The target was the flagellar assembly factor FliW from Nitrospinaceae.

Target sequence: MKYETARFGSIEIQDKDILLFPGALYGFDQEKEFVILPLDPKVESPMEWLQSLRSRELAFIVTDPFLFVPEYKMVLSDNEMNQLKIESMESVAVRVIVTIPKVHSEMTANLVAPLVINQKNRLSKQVVLTSTEYDTKHSLISSKNKKVSG

Starting minibinder sequence: NRRRVRRRVRRVVRRLIRALEELIEEEDEDEIEEEFAEIVEEYEEELEEVLEDDREMFIKLKVILSQAGFDPENARYGLENFLEEEDRQ

Predicted structure:
């Protein structure tokens, strides 16, 4: 089916690729259907677009947090597992929203509120990790450059 | 008192929404990112002080602001939804 987007023009999306967020995203309570698209189809990148299928101008940059934070910890409650109909963690994909400012090296990821995707049925949920020390603005490019005064 | 804190949070959020509405009226797209970031940083500091004892609510507001990227319309929309949810409680 064809969808209009501000960034990509008209795109054709098959139903099997549509991610379903029945609870929407925080701050976007009417946004319940998304698709993941390559950031640039000509360049291999860990960054992807999470494009709204309802709002043509709404898209988020997302990435797999385990690529940048190998010890990233996310625990789903029994209720969340049930809501997503997760039968095996092998079917679960995780994405976090990335913010890229003009100064590219200052890009950050929201590790507090991952997107959890059941790849078998496309049921998805934004989970807020209220009992962790993670940040909404975790720096993705800084591990080699410690604090100057440190 | 949680009721007093909630009233303060609503006031701060409403002021932030008005600041974002003024930014939306601005025609210079090159300066919107910088001005948005300054506004968000200032109000997040105020919200952190007000919500010192309610980390869950502070985190929800930070998530809403972070997800807006540098788009003041998306931030305003998310904050209005936050206020509607708080009014239902």
């Amino acid at each position: 089916m064809k969808y209009e987007t501000a960034r990509f023009g008209s795109i054709e999306i098959q139903d099997k690729d549509i991610l379903l967020f029945p609870g929407a995203l925080y701050g976007f309570d009417q946004e319940k259907e998304f698709v993941i698209l390559p950031l640039d189809p000509k360049v291999e990148s860990p960054m992807e677009w999470l494009q709204s299928l309802r709002s043509r101008e709404l898209a988020f940059i997302v990435t797999d947090p385990f690529l940048f934070v190998p010890e990233y910890k996310m625990v789903l409650s029994d209720n969340e597992m049930n809501q997503l109909k997760i039968e095996s963690m092998e079917s679960v994909a995780v994405r976090v929203i990335v913010t890229i400012p003009k100064v590219h090296s200052e890009m950050t990821a929201n590790l507090v509120a991952p997107l959890v995707i059941n790849q078998k049925n496309r049921l998805s949920k934004q989970v807020v990790l209220t009992s962790t020390e993670y940040d909404t603005k975790h720096s993705l490019i800084s591990s080699k450059n410690k604090k100057v005064s440190g | 008192n949680r009721r007093r804190v909630r009233r303060r949070v609503r006031r701060v959020v409403r002021r932030l929404i008005r600041a974002l509405e003024e930014l939306i009226e601005e025609e210079d797209e090159d300066e919107i990112e910088e001005e948005f970031a300054e506004i968000v940083e200032e109000y997040e500091e105020e919200l952190e002080e007000v919500l010192e004892d309610d980390r869950e609510m502070f985190i929800k507001l930070k998530v809403i602001l972070s997800q807006a990227g540098f788009d003041p319309e998306n931030a305003r929309y998310g904050l209005e939804n936050f206020l509607e949810e708080e009014d239902r409680q």

All structures and binding effects described here were computed, and none was measured.

## Variant 1: Lys62, Asn74 and Tyr77

The binder's lysine 62 went to glutamine in helix 3, and asparagine 74 to valine and tyrosine 77 to glutamate in helix 4. Lys62 had formed a salt bridge with target Asp135 and leaned on Thr136. Asn74 and Tyr77 had rested on target Phe28, the tyrosine also hydrogen-bonding to Asp29.

With these mutations, the complex was predicted to form about as readily, and the starting design remained the baseline. The packing survived, but the polar links went, including one from binder Asn81 to target Asp29. They probably contributed little here.

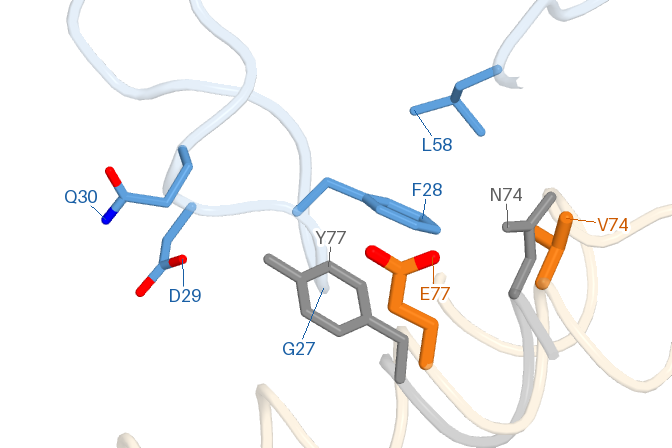
Tyrosine 77 to glutamate and asparagine 74 to valine near target Phe28 and Asp29, with old side chains gray, new ones orange and target residues blue. Here and below, any dashes link polar atoms that lie close in one sampled model; the text counts only contacts that most of the models share.

## Variant 2: Asp30 and Gln67

Aspartate 30 to alanine, in binder helix 2, accompanied glutamine 67 to phenylalanine in helix 3. Asp30 had made a backbone hydrogen bond to target Lys102. Gln67 had lain against target Ile97, hydrogen-bonding to Gln126 and the Tyr26 backbone.

In this binder, the pair sharply reduced predicted binding and was dropped. Ala30 only grazed target Lys102, Phe67 settled against target Phe28 and Phe60, and contacts elsewhere loosened. A phenyl ring cannot replace an amide's hydrogen bonds, a plausible cause, though neither mutation was tested alone.

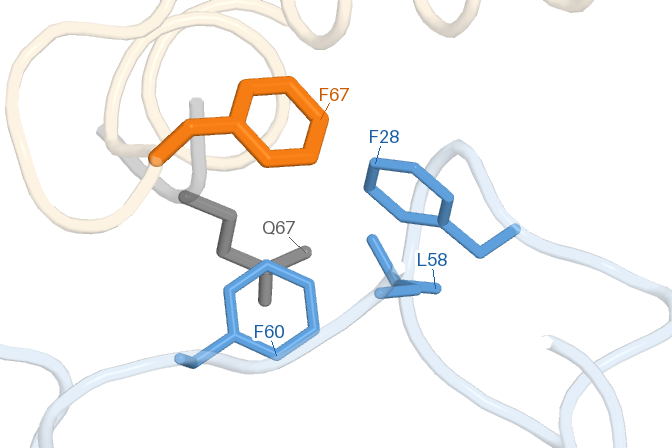
Glutamine 67 to phenylalanine near target Phe28, Leu58 and Phe60, with the old binder laid onto the new pose.

## Variant 3: Glu44, Glu56 and Ile64

This variant combined glutamate 44 to arginine in helix 2 with glutamate 56 to aspartate and isoleucine 64 to valine in helix 3. Glu44 had paired with target Lys137, Glu56 had brushed target Thr130, and Ile64 had packed against target Tyr26.

The set was a predicted loss for binding and was not kept. Neither Arg44 nor Asp56 held a lasting contact, and Val64 scarcely reached target Tyr26 and Gly27. Either the charge reversal near a lysine or the shortened side chains could have been responsible.

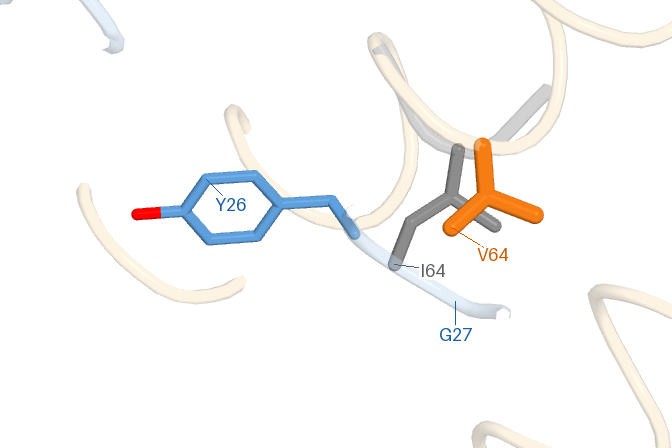
Isoleucine 64 to valine beside target Tyr26 and Gly27.

## Variant 4: Ser66 and Glu85

Serine 66 went to aspartate in helix 3, and glutamate 85 to arginine in helix 4. Ser66 had made a backbone hydrogen bond to target Thr99, while Glu85 had no stable partner.

Predicted binding improved greatly, and this became the baseline. Asp66 lay against target Thr136 and formed a salt bridge with Lys137, which gave up its link to binder Glu44. Arg85 bridged to target Asp29. Matching opposite charges at both sites probably explained the gain, although the shares could not be separated here.

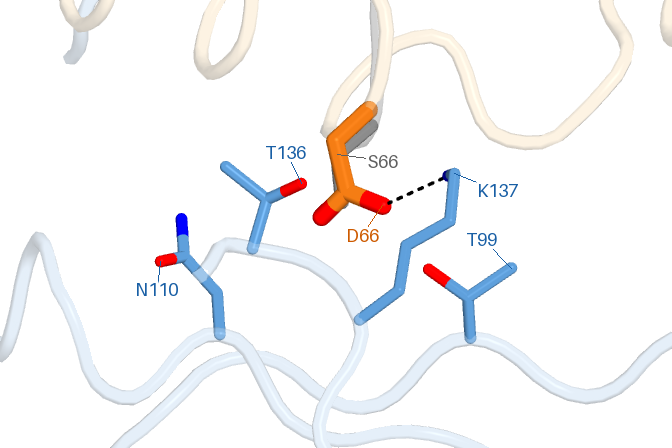
Serine 66 to aspartate among target Thr99, Asn110, Thr136 and Lys137.

## Variant 5: Val63

Valine 63 to alanine shortened a helix 3 side chain that had nestled against target Tyr26 and Ala113.

Computed binding strength seemed lower than for the baseline, so valine stayed. Ala63 only skimmed those residues and nearby target Asn110 and Gln126. Removing the methyl branches probably left a hollow underfilled, and contacts gained elsewhere along the helix did not make up for it.

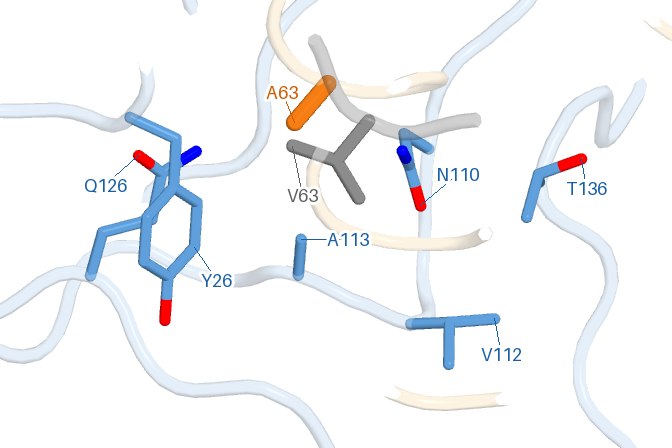
Valine 63 to alanine among target Tyr26, Asn110, Ala113 and Gln126.

## Variant 6: Glu33 and Lys60

Glutamate 33 to tryptophan in helix 2 came with lysine 60 to threonine in helix 3. Glu33 had lain across target Pro101 and Lys102, hydrogen-bonding to the latter's backbone. Lys60 had rested on target Tyr26.

With both mutations, the complex was expected to form far less readily, and the baseline stood. Trp33 retained only the packing on target Lys102, while Thr60 still met target Tyr26. The lost hydrogen bond may have mattered, as may the loss of lysine's long aliphatic stem.

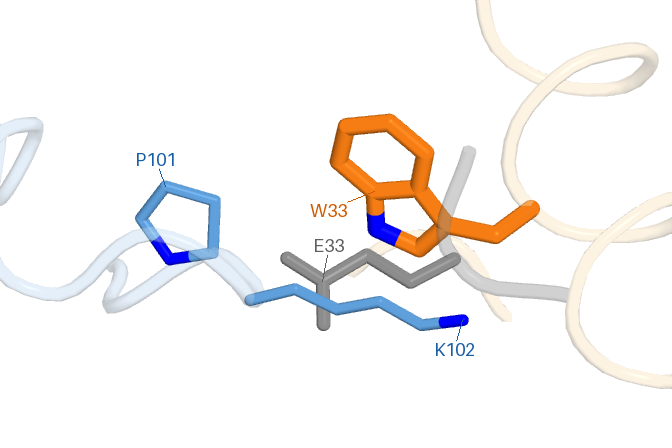
Glutamate 33 to tryptophan beside target Pro101 and Lys102.

## Variant 7: Asn81

Asparagine 81 to histidine altered a helix 4 residue that had sat against target Asp29.

The mutation reduced modelled binding and was discarded. His81 kept that contact and added a hydrogen bond to the aspartate, while binder Asp66 slipped off target Thr136. The local contacts did not explain the decline.

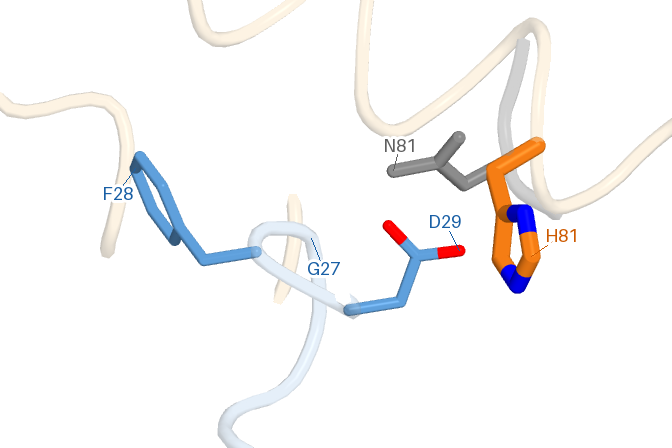
Asparagine 81 to histidine near target Gly27, Phe28 and Asp29.

## Variant 8: Asn81 again

Asparagine 81 to aspartate put a charge on the same neighbour of target Asp29, with little change in shape.

This was a large predicted loss for binding, and asparagine was retained. Asp81 brought its carboxylate close to that of target Asp29. With size essentially constant, repulsion between like charges was the likely cause.

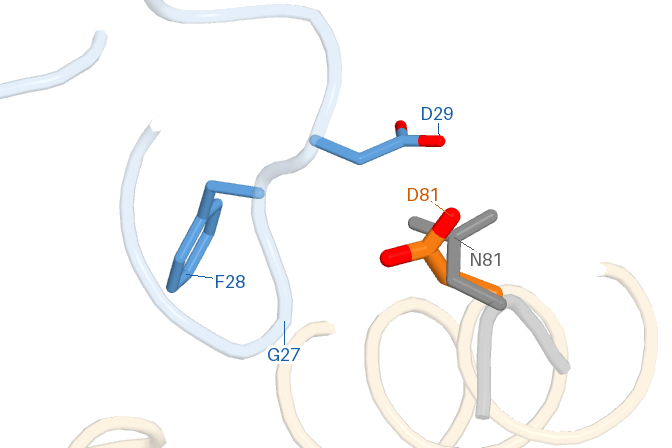
Asparagine 81 to aspartate near target Gly27, Phe28 and Asp29.

## Variant 9: Lys60 and Arg85

Lysine 60 went to methionine and arginine 85 to histidine. The lysine had leaned on target Tyr26 from helix 3, and the arginine had bridged to target Asp29 from helix 4.

Predicted binding suffered badly, and neither mutation was kept. Met60 still lay on the tyrosine, but His85 hardly reached the aspartate. Histidine is shorter than arginine and mostly neutral, so the missing salt bridge was the stronger suspect, though methionine could not be cleared.

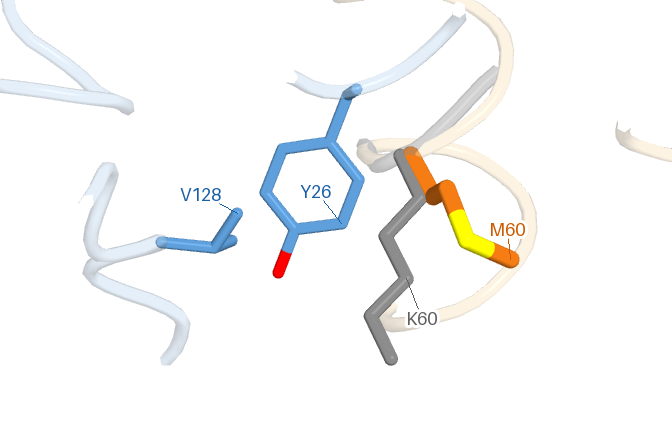
Lysine 60 to methionine beside target Tyr26 and Val128.

## Variant 10: Arg85

Arginine 85 to phenylalanine changed only the binder's salt-bridge partner for target Asp29.

Modelled binding strength came out far below that of the baseline, which stayed. Phe85 found no lasting contact, and a restored hydrogen bond from binder Asn81 to target Asp29 did not compensate. This single mutation supported the inference that position 85 needed a long, positive side chain.

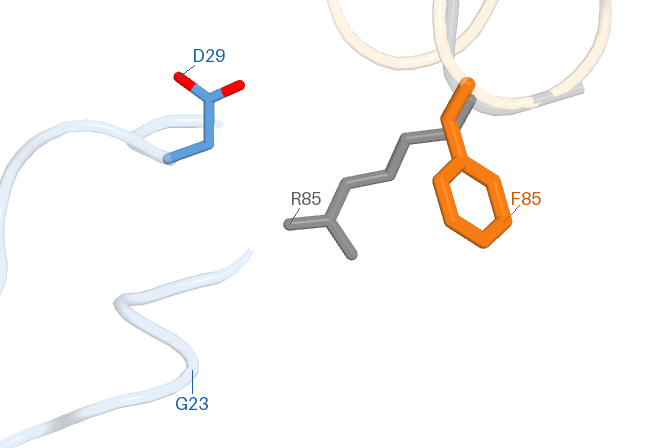
Arginine 85 to phenylalanine near target Gly23 and Asp29.

## Variant 11: Lys62 and Val63

In helix 3, lysine 62 went to aspartate and valine 63 to serine. Lys62 had bridged to target Asp135 and touched Thr136, while Val63 had packed against target Tyr26 and Ala113.

The complex was predicted to form about as readily, leaving the baseline unchanged. Asp62 hydrogen-bonded to target Thr136 and paired with Lys137, which also regained binder Glu44. Ser63 hydrogen-bonded to target Asn110. These polar gains may have offset the loss of valine's packing.

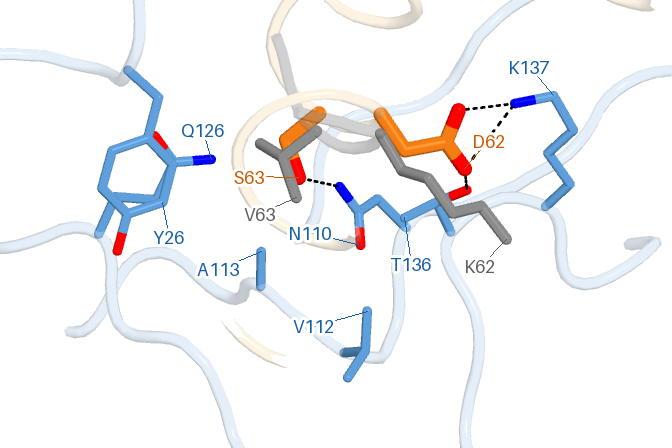
Valine 63 to serine and lysine 62 to aspartate among target Tyr26, Asn110, Thr136 and Lys137.

## Variant 12: Gly78

Glycine 78 to glutamine added a side chain where helix 4 had just brushed target Gly27.

In this binder, the mutation reduced predicted binding and was set aside. Gln78 lay against target Gly27 and Phe28, and helix 2 picked up target Val103, but binder Asn81 came away from target Asp29. The added bulk may have disturbed the seating of helix 4.

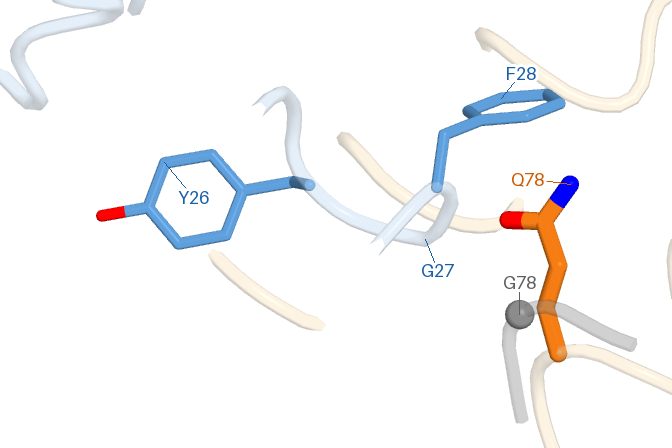
Glycine 78 to glutamine beside target Tyr26, Gly27 and Phe28.

## Variant 13: Glu33, Lys62 and Ile64

Glutamate 33 to aspartate, lysine 62 to arginine and isoleucine 64 to alanine spanned helices 2 and 3. Glu33 had engaged target Pro101 and Lys102, Lys62 target Asp135 and Thr136, and Ile64 target Tyr26 and Gly27.

Together they were a severe loss for predicted binding and were rejected. The binder could not be placed reliably, so no new contacts could be read. Shortening side chains at separate patches may have contributed, but that remained a guess.

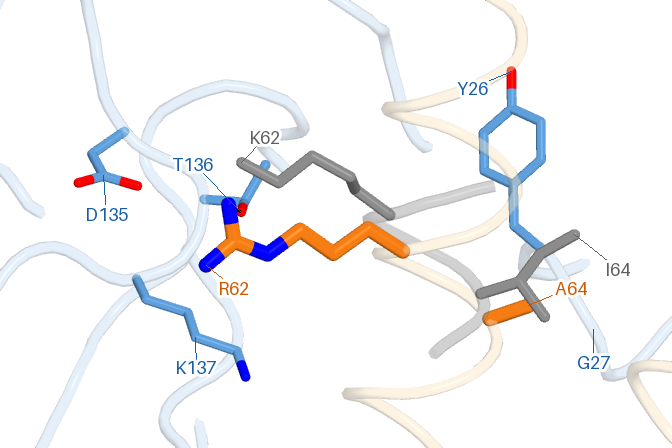
Lysine 62 to arginine and isoleucine 64 to alanine, with target Tyr26, Gly27, Asp135 and Thr136.

## Variant 14: Glu56 and Ile64

Glutamate 56 went to glutamine and isoleucine 64 to tyrosine, both in helix 3. Glu56 had rested on target Thr130, and Ile64 on target Tyr26 and Gly27.

Computed binding suffered heavily, and the baseline held. Both replacements touched the same target residues as before, so the contacts offered no explanation. A poor fit for the larger ring and the loss of glutamate's charge were both possibilities.

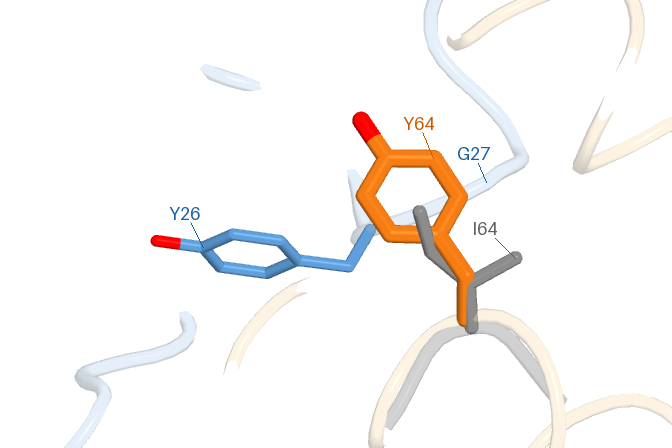
Isoleucine 64 to tyrosine beside target Tyr26 and Gly27.

## Variant 15: Gly69

Glycine 69 to glutamine fell in the binder loop after helix 3, at a position with no persistent target contact.

Predicted binding strength seemed higher than for the baseline, and the variant took its place. Gln69 packed against target Phe60 and Thr99 and hydrogen-bonded to the threonine. It probably helped by adding interface without displacing existing contacts, its methylenes suiting the ring and its amide the polar partner.

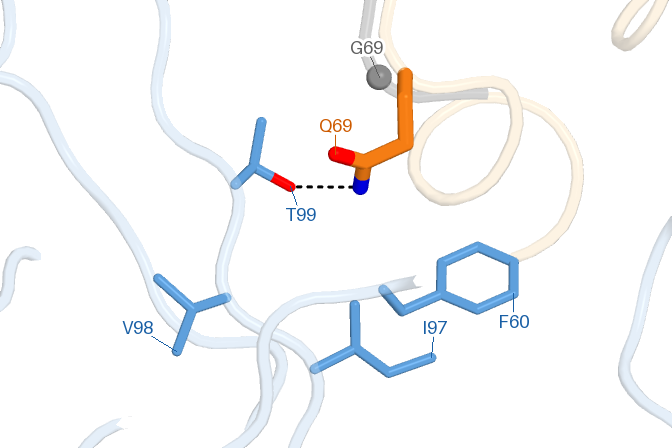
Glycine 69 to glutamine near target Phe60, Ile97, Val98 and Thr99.

## Variant 16: Ile32, Gln67 and Gln69

Isoleucine 32 to glutamate came with glutamine 67 to asparagine and glutamine 69 to glycine. Ile32, in helix 2, had no regular target partner. Gln67 had touched target Ile97 and hydrogen-bonded to Tyr26 and Gln126, while Gln69 had engaged target Phe60 and Thr99.

With these mutations, the complex was expected to form much less readily, and the set was dropped. Asn67 kept the hydrogen bonds and packed against target Phe28, Gly69 merely grazed target Thr99, and Glu32 stayed unengaged. Undoing the previous gain probably accounted for part of the fall. A charge at position 32 might also have unsettled the binder's own packing.

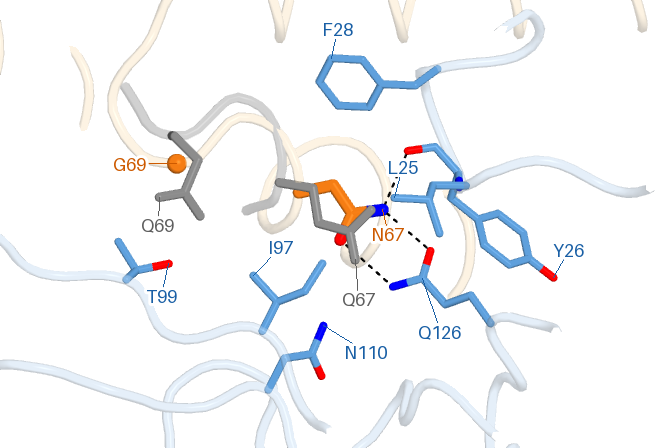
Glutamine 67 to asparagine and glutamine 69 to glycine among target Tyr26, Phe28, Thr99 and Gln126.

## Variant 17: Asp30 and Tyr77

Aspartate 30 went to glutamate in helix 2, and tyrosine 77 to phenylalanine in helix 4. Asp30 had made its backbone hydrogen bond to target Lys102, and Tyr77 by now only skirted target Gly27 and Gln30.

The pair did not appreciably alter predicted binding and was not adopted. Glu30 kept the backbone bond, and Phe77 remained peripheral. Apparently neither the acid's length nor the tyrosine's hydroxyl mattered much.

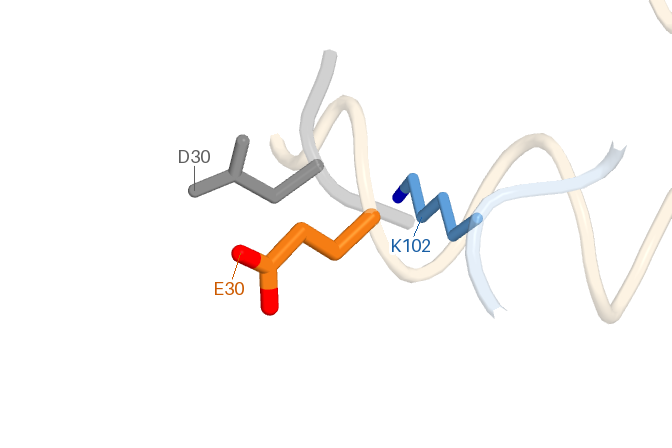
Aspartate 30 to glutamate beside target Lys102.

## Variant 18: Val63 again

Valine 63 to methionine lengthened the helix 3 side chain that had sat against target Tyr26 and Ala113.

This was a loss for modelled binding, so valine remained. Met63 reached target Ala113, Gln126 and Val128, but the binder shifted, and helix 2 lost its hydrogen bonds to target Lys102. The site probably could not take a longer residue without moving the binder.

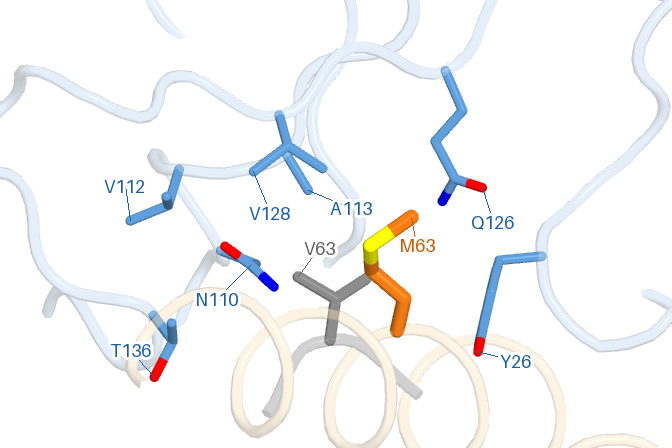
Valine 63 to methionine among target Tyr26, Ala113, Gln126 and Val128.

## Variant 19: Ile59, Asp66 and Gln67

Helix 3 received isoleucine 59 to leucine, aspartate 66 to glutamate and glutamine 67 to asparagine. Ile59 had lain on target Val112 and Val128. Asp66 had met target Thr136 and Lys137, and Gln67 target Tyr26, Ile97 and Gln126.

Predicted binding improved, and all three mutations entered the baseline. Leu59 extended its packing to target Thr130. Glu66 kept the salt bridge to target Lys137 and added a hydrogen bond to Thr99 and packing on Asn110. Asn67 preserved the hydrogen bonds while trading target Ile97 for Phe28, and binder Lys62 released target Asp135. Glutamate's longer reach was a plausible contributor, but no mutation was isolated, and Asn67 had also appeared in a much poorer variant.

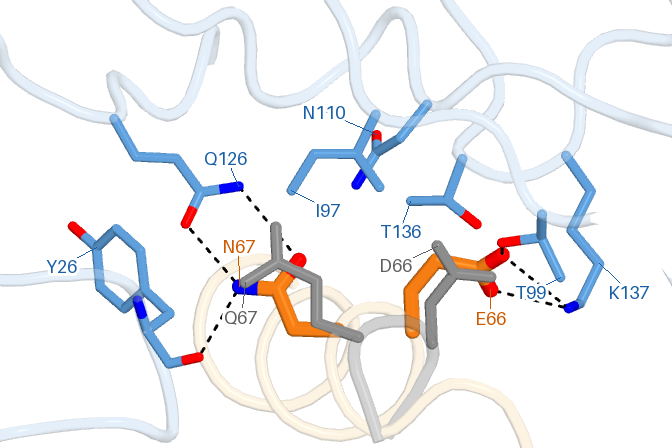
Glutamine 67 to asparagine and aspartate 66 to glutamate among target Tyr26, Thr99, Asn110, Gln126 and Lys137.

## The design and its target

Variant 19 was the best overall, with a confidently modelled interface and far better predicted binding than the start. It carried isoleucine 59 to leucine, serine 66 to glutamate, glutamine 67 to asparagine, glycine 69 to glutamine and glutamate 85 to arginine.

Final sequence: NRRRVRRRVRRVVRRLIRALEELIEEEDEDEIEEEFAEIVEEYEEELEEVLEDDREMFLKLKVILENAQFDPENARYGLENFLEREDRQ

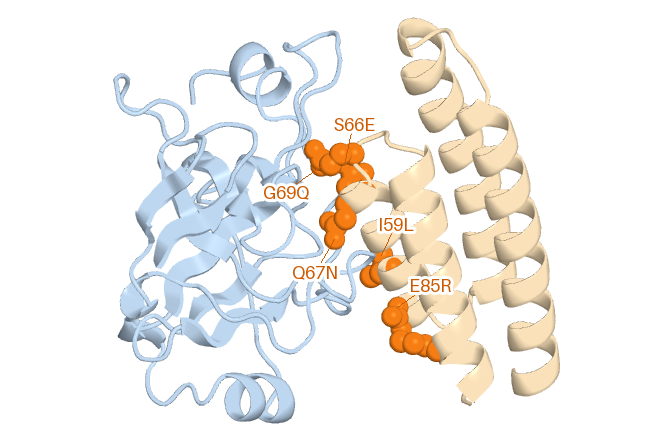
The whole final complex, with the target pale blue, the binder pale orange and side chains that differ from the start as orange spheres.

The predictions favored a binder whose helix 3 laid medium-sized aliphatic residues, Leu59, Val63 and Ile64, across target Tyr26, Val112, Ala113 and Val128. Around them, they favored an acid at binder position 66 for target Lys137, an amide at 67 for target Gln126 and the Tyr26 backbone, and glutamine at 69 for target Phe60 and Thr99. Target Asp29 was best served by arginine at binder position 85 with asparagine at 81. Binder Glu33 and Lys60 seemed worth keeping, though like positions 59, 64, 66 and 67 they were changed only alongside others. The salt bridge from binder Lys62 appeared dispensable.

The predictions argued against alanine or methionine at binder position 63, glutamine's bulk at 78, histidine or especially aspartate at 81, and removing the positive charge at 85. More tentatively, they also disfavored aromatic rings at 33, 64 and 67.